# Mutating a minibinder against a type I restriction enzyme R domain protein

The target is a bacterial type I restriction enzyme R protein N-terminal domain-containing protein.

Target sequence: MFSDFKTKTDLERLGYKIKERDLSLPEENCMNDETYDNIQLFVKLFYSNEEAVKALILTPIFVYIIKLLEDKYSILYEEYIQADDDLRGRCDIIVSRVEDDDTNDTLGDKPLLVIEAKKKTVEEALSQCSAELIALKKLGKEVQYGIISTGDDWIFIEIFPDKNLVYQHNRKFYLSDLRHLVNIIFGILKNG

Starting binder sequence: SKFKRAQRVVKDHGKLLLKVYNDEKLEEAADKAVDKIKKAKSNKELNKVLDDNFLESADIIKKR

Computed backbone of the complex, before any changes:
């Protein structure tokens, strides 16, 4: 189960290690005042409720990003995936790019994994996110990035399956810098 | 089509809001938006339905 992955040592059983470095995150200027105001409509309603992070923060951000992309993206909530008996479970959020008429492949070729981490330590969230990325790679997906978010704090990771490595980006991003945050996620989705 | 994907996102968002607020009006608003997406004929119409659903959902939450 993905929820059984809590430490960096749990990933070592899969042959993976987690390290830190500066990532070259793609970033494109896409934010405008209308999009900012629409995302803020829900963000301003947010209470410090961990269950509300998906509904009031993550969903508005990703819905408006996929509107800006003007493309074949969708958002999957609590999507079950299984690569093997150990690598299985429900994923908080997957942002996928799929053919409009392809109902058999909901994930697409390059899914972006997003973990809601309000009640998790950074290590727990990082271990679980890495396990889910490894599972997606085993399922034949071209995964590159994962995102860990408490709503307020955002951590980006990159997987290198050929090296059995996951890199955590050396710095966090914050909801208070919404325009910058949106531009980074847009760049990841557009270039992914 | 992208309209089918938008329907799923709106429906799932309404379920998330229902879980958070325990207010059936939020899921009902999402279901109405899904029906409007089924009738949309352009990206402009789709985007308007999405924006209107966000506004309606936020208004329901504010009135609690």
């Amino acid at each position: 189960m993905f929820s059984d992955f809590k430490t960096k040592t749990d990933l070592e059983r899969l042959g993976y290690k987690i390290k830190e470095r500066d990532l070259s995150l793609p970033e494109e200027n896409c934010m405008n005042d209308e999009t900012y105001d629409n995302i803020q409509l829900f963000v301003k309603l947010f209470y410090s409720n961990e269950e509300a992070v998906k509904a009031l923060i993550l969903t508005p951000i990703f819905v408006y990003i996929i509107k800006l992309l003007e493309d074949k993206y969708s958002i999957l909530y609590e999507e079950y995936i299984q690569a093997d008996d150990d690598l299985r479970g429900r994923c908080d959020i997957i942002v996928s790019r799929v053919e409009d008429d392809d109902t058999n492949d909901t994930l697409g070729d390059k899914p972006l994994l997003v973990i809601e981490a309000k009640k998790k330590t950074v290590e727990e969230a990082l271990s679980q996110c890495s396990a889910e990325l490894i599972a997606l790679k085993k399922l034949g997906k071209e995964v590159q990035y994962g995102i860990i978010s408490t709503g307020d704090d955002w951590i980006f990771i990159e997987i290198f399956p050929d090296k059995n490595l996951v890199y955590q980006h050396n710095r966090k991003f914050y909801l208070s810098d919404l325009r910058h945050l949106v531009n980074i996620i847009f760049g990841i989705l557009k270039n992914g | 089509s992208k309209f089918k994907r938008a329907q799923r996102v709106v429906k799932d968002h309404g379920k998330l809001l229902l879980k958070v607020y325990n207010d059936e009006k939020l899921e009902e608003a999402a279901d109405k938006a899904v029906d409007k997406i089924k009738k949309a004929k352009s990206n402009k119409e789709l985007n308007k339905v999405l924006d209107d659903n966000f506004l309606e959902s936020a208004d329901i939450i504010k009135k609690r």

All structures and outcomes here are computed predictions, and none has been tested by experiment.

1. What happens when the binder's first helix takes Leu16Ala/Val20Met/Tyr21Gln? Predicted binding is greatly reduced relative to the starting design, our baseline. The original side chains rest on the target: Leu16 on Ala55 and Tyr77, Val20 on Ala52, and Tyr21 on Leu56. The variant cannot be placed reliably. Lost hydrophobic surface may be responsible, but no single mutation can be blamed.

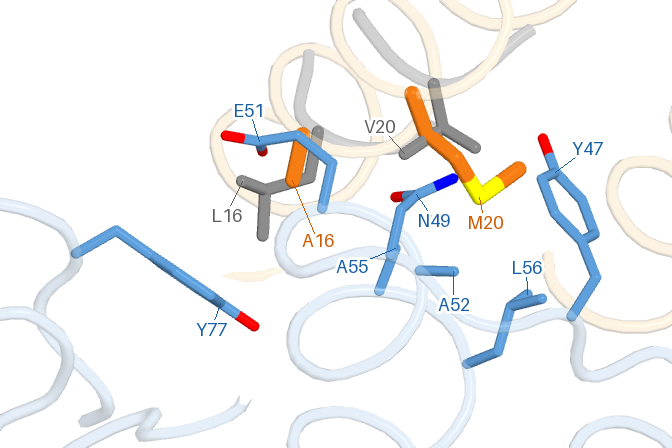
Val20Met and Leu16Ala near target Ala52, Ala55 and Tyr77, with old side chains gray, new ones orange and target residues blue. These views use one predicted model apiece and draw its polar contacts as dashes; the text counts only contacts that most of the models share.

2. How does Val9Asn/Leu50His/Phe54Leu fare? It is predicted to impair binding. Binder Asn9 stays against target Ile75 and adds a hydrogen bond to its backbone. In the binder's third helix, His50 gives up leucine's packing against target Lys67, while Leu54 keeps target Phe42, Val63 and Tyr64 but loses Pro60. The cost could come from any of these mutations.

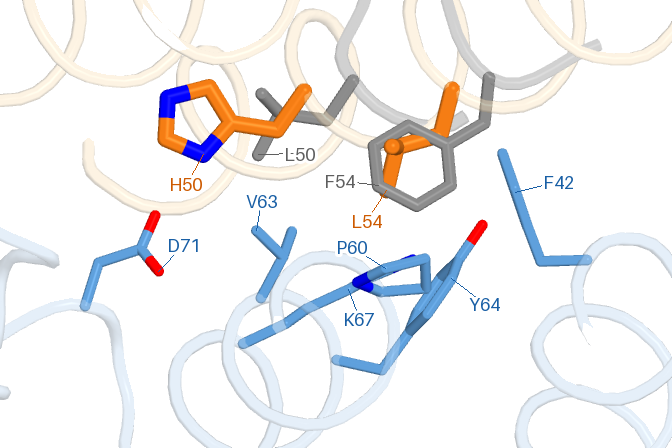
Phe54Leu and Leu50His with target Phe42, Pro60, Val63, Tyr64 and Lys67.

3. What about Phe54Gln alone? This mutation is predicted to destabilize the complex severely. Binder Phe54 sits among target Phe42, Pro60, Val63 and Tyr64, and with glutamine no dependable binding mode emerges. A polar amide is probably a poor match for so hydrophobic a patch.

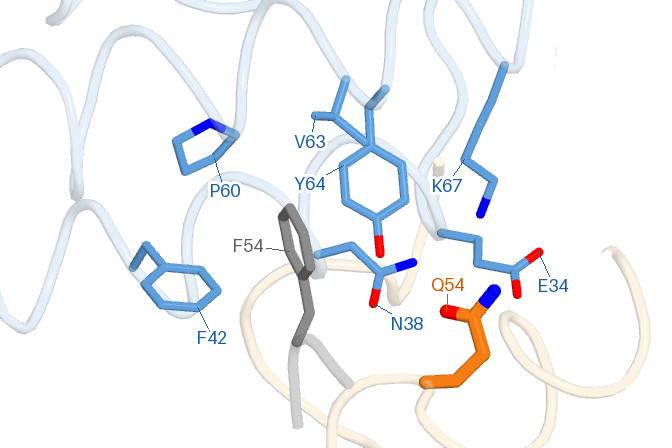
Phe54Gln, overlaid on the baseline pose, with target Phe42, Pro60, Val63 and Tyr64.

4. Where does Ser1Gln/Lys2Pro/Leu17Arg lead? Predicted binding is reduced. The binder docks differently, and its first two residues lose their faint contact with the target. Whereas Leu17 lies against target Ala55, Arg17 meets target Lys44 and Phe46, hydrogen-bonds to the Val43 backbone and forms a salt bridge with Asp152. These new interactions apparently do not make up for leaving the original arrangement.

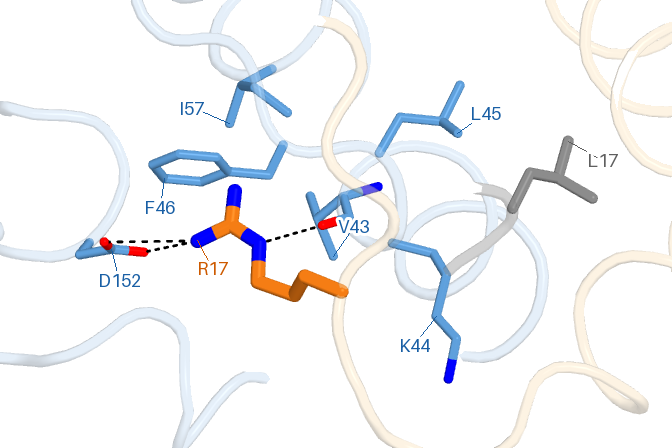
Leu17Arg near target Val43, Lys44, Phe46 and Asp152, with the old binder overlaid on the new pose.

5. What should we expect from Asp12Asn/Leu17Tyr/Ile61Met? The variant is predicted to diminish binding sharply. Binder Asn12 keeps target Tyr77, Tyr17 hydrogen-bonds to the backbone of target Ala55, and Met61 trades target Leu45 for Phe42 and Leu56. Meanwhile, binder His13 loses its own bond to Ala55 and its packing with Phe42, and binder Val9 leaves target Ile75. Disturbing these neighbors may outweigh the gains.

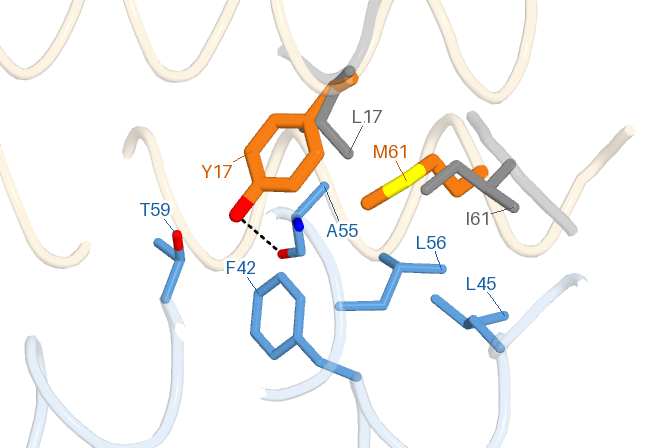
Ile61Met and Leu17Tyr with target Phe42, Leu45, Ala55 and Leu56.

6. How does the complex respond to Val9Phe/Asp12Asn/Lys62Glu? Predicted binding is much reduced. Binder Phe9 reaches beyond target Ile75 to Thr59, Val63 and Tyr77, and Asn12 stays on Tyr77. However, Glu62 only grazes target Leu45, and binder His13 and Asn47 lose target Phe42 and Lys67, respectively. The larger ring might displace its neighbors, though the charge reversal or Asn12 could also matter.

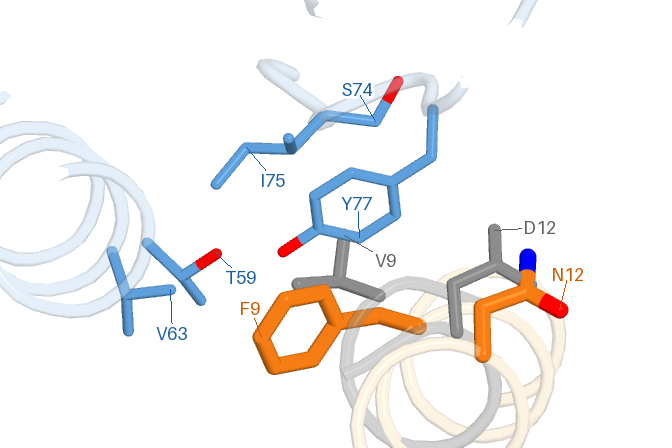
Val9Phe and Asp12Asn with target Thr59, Val63, Ile75 and Tyr77.

7. What does Arg5Pro/Arg8Pro/Asn47Lys do? It is predicted to destabilize the complex greatly. In the baseline, binder Arg5 lies along target Lys72, Ser74 and Val98 and pairs with Asp100, while binder Asn47 touches target Lys67. The variant has no trustworthy placement. Proline lacks the backbone hydrogen that helical bonding uses, so two prolines plausibly distort the first helix.

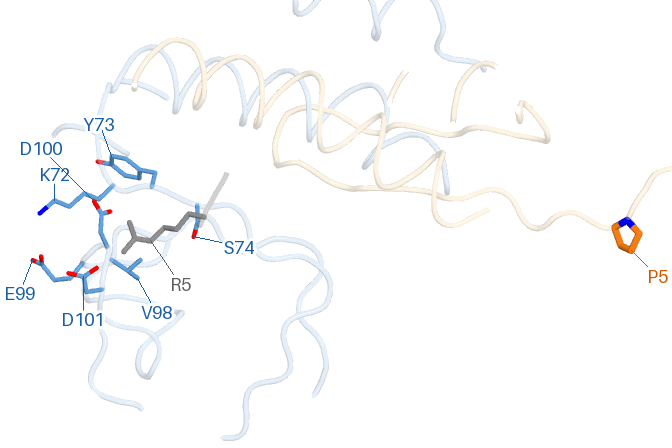
Arg5Pro, overlaid on the baseline pose, with target Lys72, Ser74, Val98 and Asp100.

8. And Phe54Pro? Predicted binding is again heavily reduced, and the binder's position becomes uncertain. Proline probably both vacates the hydrophobic patch around target Phe42 and Tyr64 and bends the binder's third helix.

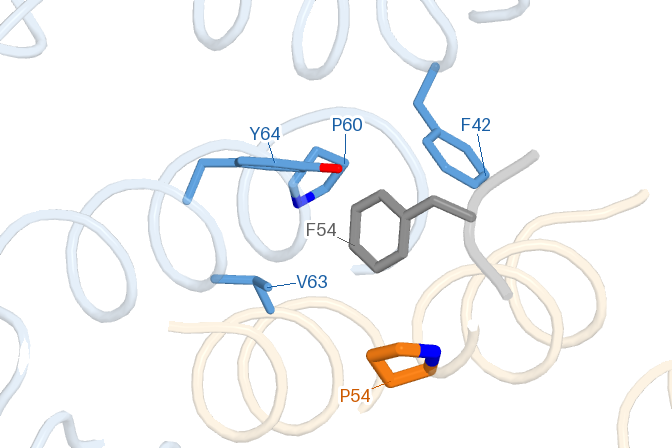
Phe54Pro, overlaid on the baseline pose, with target Phe42, Pro60, Val63 and Tyr64.

9. What follows from Ser1His, at the binder's tip? Predicted binding is essentially unchanged. Either side chain merely brushes target Asp101. Nearby binder residues gain hydrogen bonds to target Asp101 and Asp71, while binder His13 loses target Phe42, with no evident net benefit. The starting design remains the baseline.

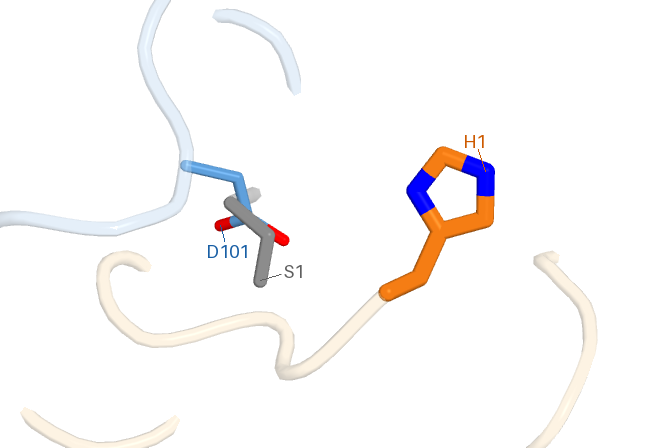
Ser1His beside target Asp101, with the old binder overlaid on the new pose.

10. How does His13Met compare? It is predicted to impair binding severely. Binder His13, in the first helix, nestles against target Phe42, Ala55 and Thr59 and hydrogen-bonds to the Ala55 backbone. Methionine retains Phe42 and Thr59 but loses Ala55, and its side chain cannot donate that bond. This suggests that histidine supplies a polar anchor as well as bulk.

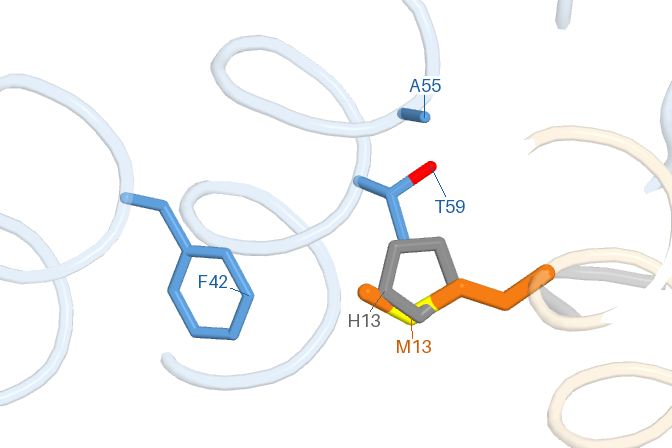
His13Met with target Phe42, Ala55 and Thr59.

11. What comes of Phe54Ile? A large reduction in predicted binding follows. Isoleucine holds on to target Phe42 but loses Pro60, Val63 and Tyr64. Hydrophobicity alone seems insufficient: a side chain that branches next to the backbone may have an unsuitable shape for spanning this patch.

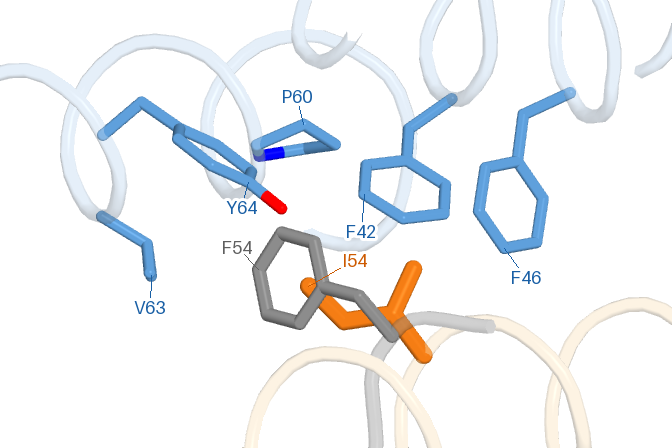
Phe54Ile with target Phe42, Pro60, Val63 and Tyr64.

12. What is the effect of Asp51Asn in the binder's third helix? It is predicted to diminish binding. Asparagine keeps the hydrogen bond to target Tyr64, adds one to Asn38 and removes a negative charge near Glu34. It also forfeits the salt bridge to target Lys67, which appears to be worth more than those gains.

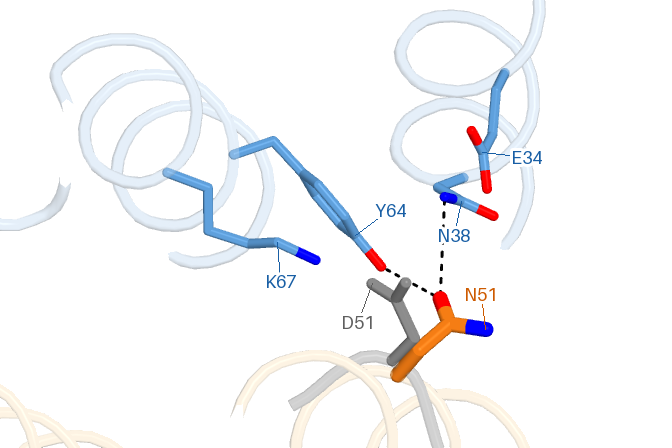
Asp51Asn with target Glu34, Asn38, Tyr64 and Lys67.

13. Where does Arg5Gly/Asp12Gln/Val20Ile leave the design? Predicted binding is improved, and this variant becomes the baseline. Binder Gly5 gives up arginine's packing and its salt bridge to target Asp100, while Gln12 stays on target Tyr77. The larger Ile20 meets target Glu51 and Leu56 in place of Ala52, and binder Lys4 now reaches target Asp101. Closer packing at position 20 or extra room at position 5 could help, but their contributions cannot be separated from each other or from that of Gln12.

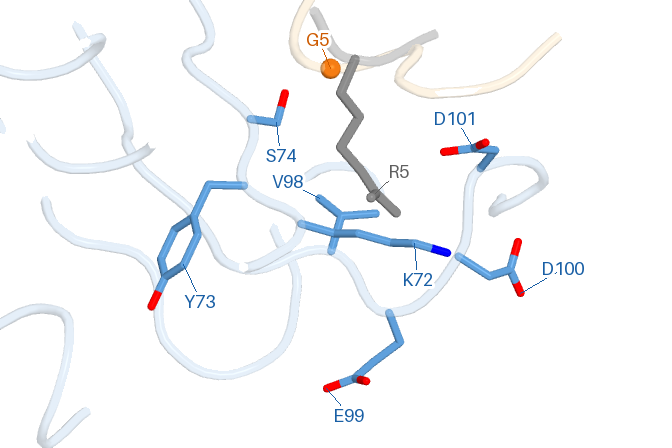
Arg5Gly with target Lys72, Tyr73, Ser74, Asp100 and Asp101.

14. What does Phe54Leu do on this baseline? It is predicted to boost binding and is carried forward. Leucine keeps target Phe42, Val63 and Tyr64 while releasing Pro60. Elsewhere, binder Ala6 gains target Ile66, and binder Asn43 hydrogen-bonds to target Glu70. Branching farther out than isoleucine, leucine may span the patch yet let the helices settle differently. The loss in variant 2 therefore probably reflects its other mutations or its different background.

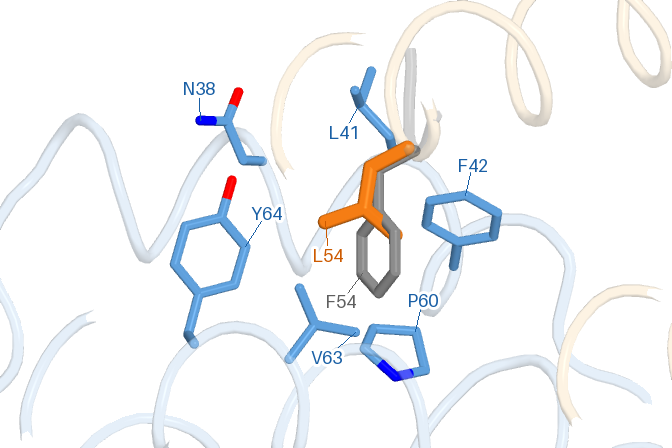
Phe54Leu with target Phe42, Pro60, Val63 and Tyr64.

15. How about Leu16Tyr/Tyr21Phe/Leu46Met? This combination is predicted to destabilize the complex substantially. Binder Tyr16 touches target Lys54, Ala55 and Tyr77, just as leucine does, while Phe21 and Met46 firm up glancing contacts with target Leu56 and Ile66, respectively. Binder Ala6 loses Ile66, but the contacts do not explain so large a drop.

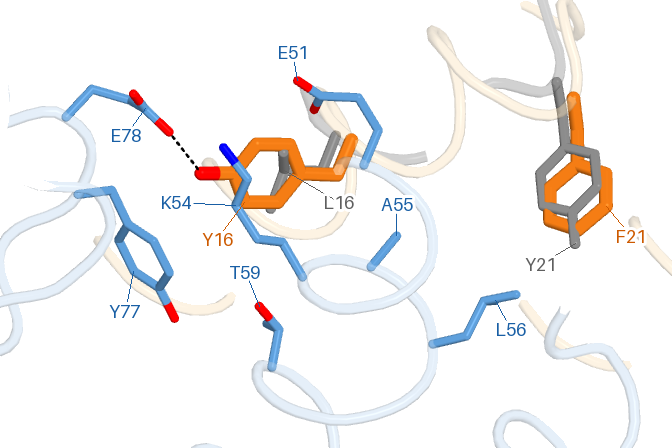
Leu16Tyr and Tyr21Phe with target Lys54, Ala55, Leu56 and Tyr77.

16. What happens with Leu54Gly? Predicted binding is greatly reduced, so the baseline stands. No well-defined complex emerges. Glycine offers no side chain to target Phe42, Val63 and Tyr64, and its flexibility may also loosen the helix.

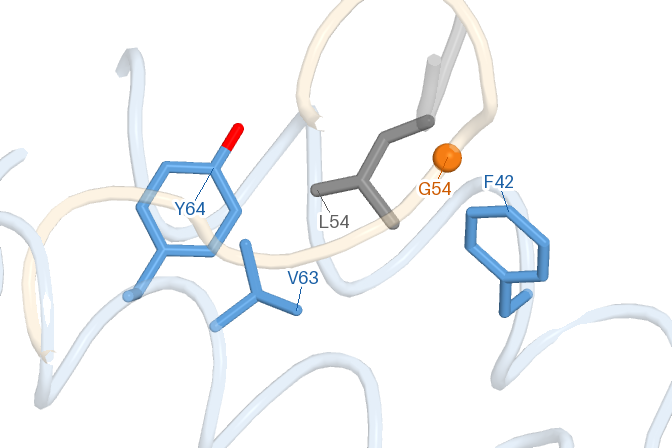
Leu54Gly, overlaid on the baseline pose, with target Phe42, Val63 and Tyr64.

The best design overall is variant 14, which carries Arg5Gly/Asp12Gln/Val20Ile/Phe54Leu. Its predicted binding is greatly improved over the start, and its interface is modelled with confidence.

Final binder sequence: SKFKGAQRVVKQHGKLLLKIYNDEKLEEAADKAVDKIKKAKSNKELNKVLDDNLLESADIIKKR

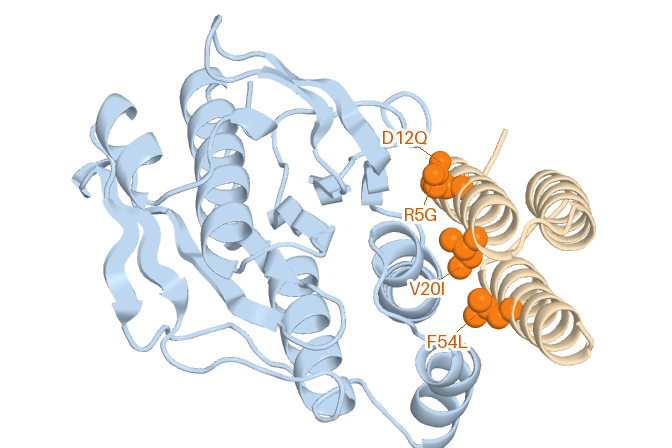
The whole final complex, with the target pale blue, the binder pale orange and side chains that differ from the start as orange spheres.

What, then, does this target want from a binder? The predictions favor two helices laid across a largely hydrophobic surface and secured by polar contacts. The clearest evidence concerns three binder positions. Position 54 favors a hydrophobic side chain that spans target Phe42, Val63 and Tyr64, with leucine ahead of phenylalanine in the final background. Position 13 favors histidine, which combines packing with a hydrogen bond to the backbone of target Ala55. Position 51 favors a negative charge facing target Lys67.

Support for the rest comes from combined mutations. Binder Gly5, Gln12 and Ile20 are favored as a set. In the final model, the Gly5 backbone hydrogen-bonds to target Asp71, Gln12 rests on target Tyr77, and Ile20 covers target Glu51 and Leu56. Binder Val9, Leu16, Leu50 and Ile61 supply further aliphatic packing, and every variant replacing one of them fares worse.

The predictions argue against glutamine, isoleucine, proline or glycine at binder position 54, against removing the hydrogen bond at 13 or the charge at 51, and against prolines within the contacting helices. They also caution against judging a larger side chain by its added contacts, since these can come at the expense of existing ones.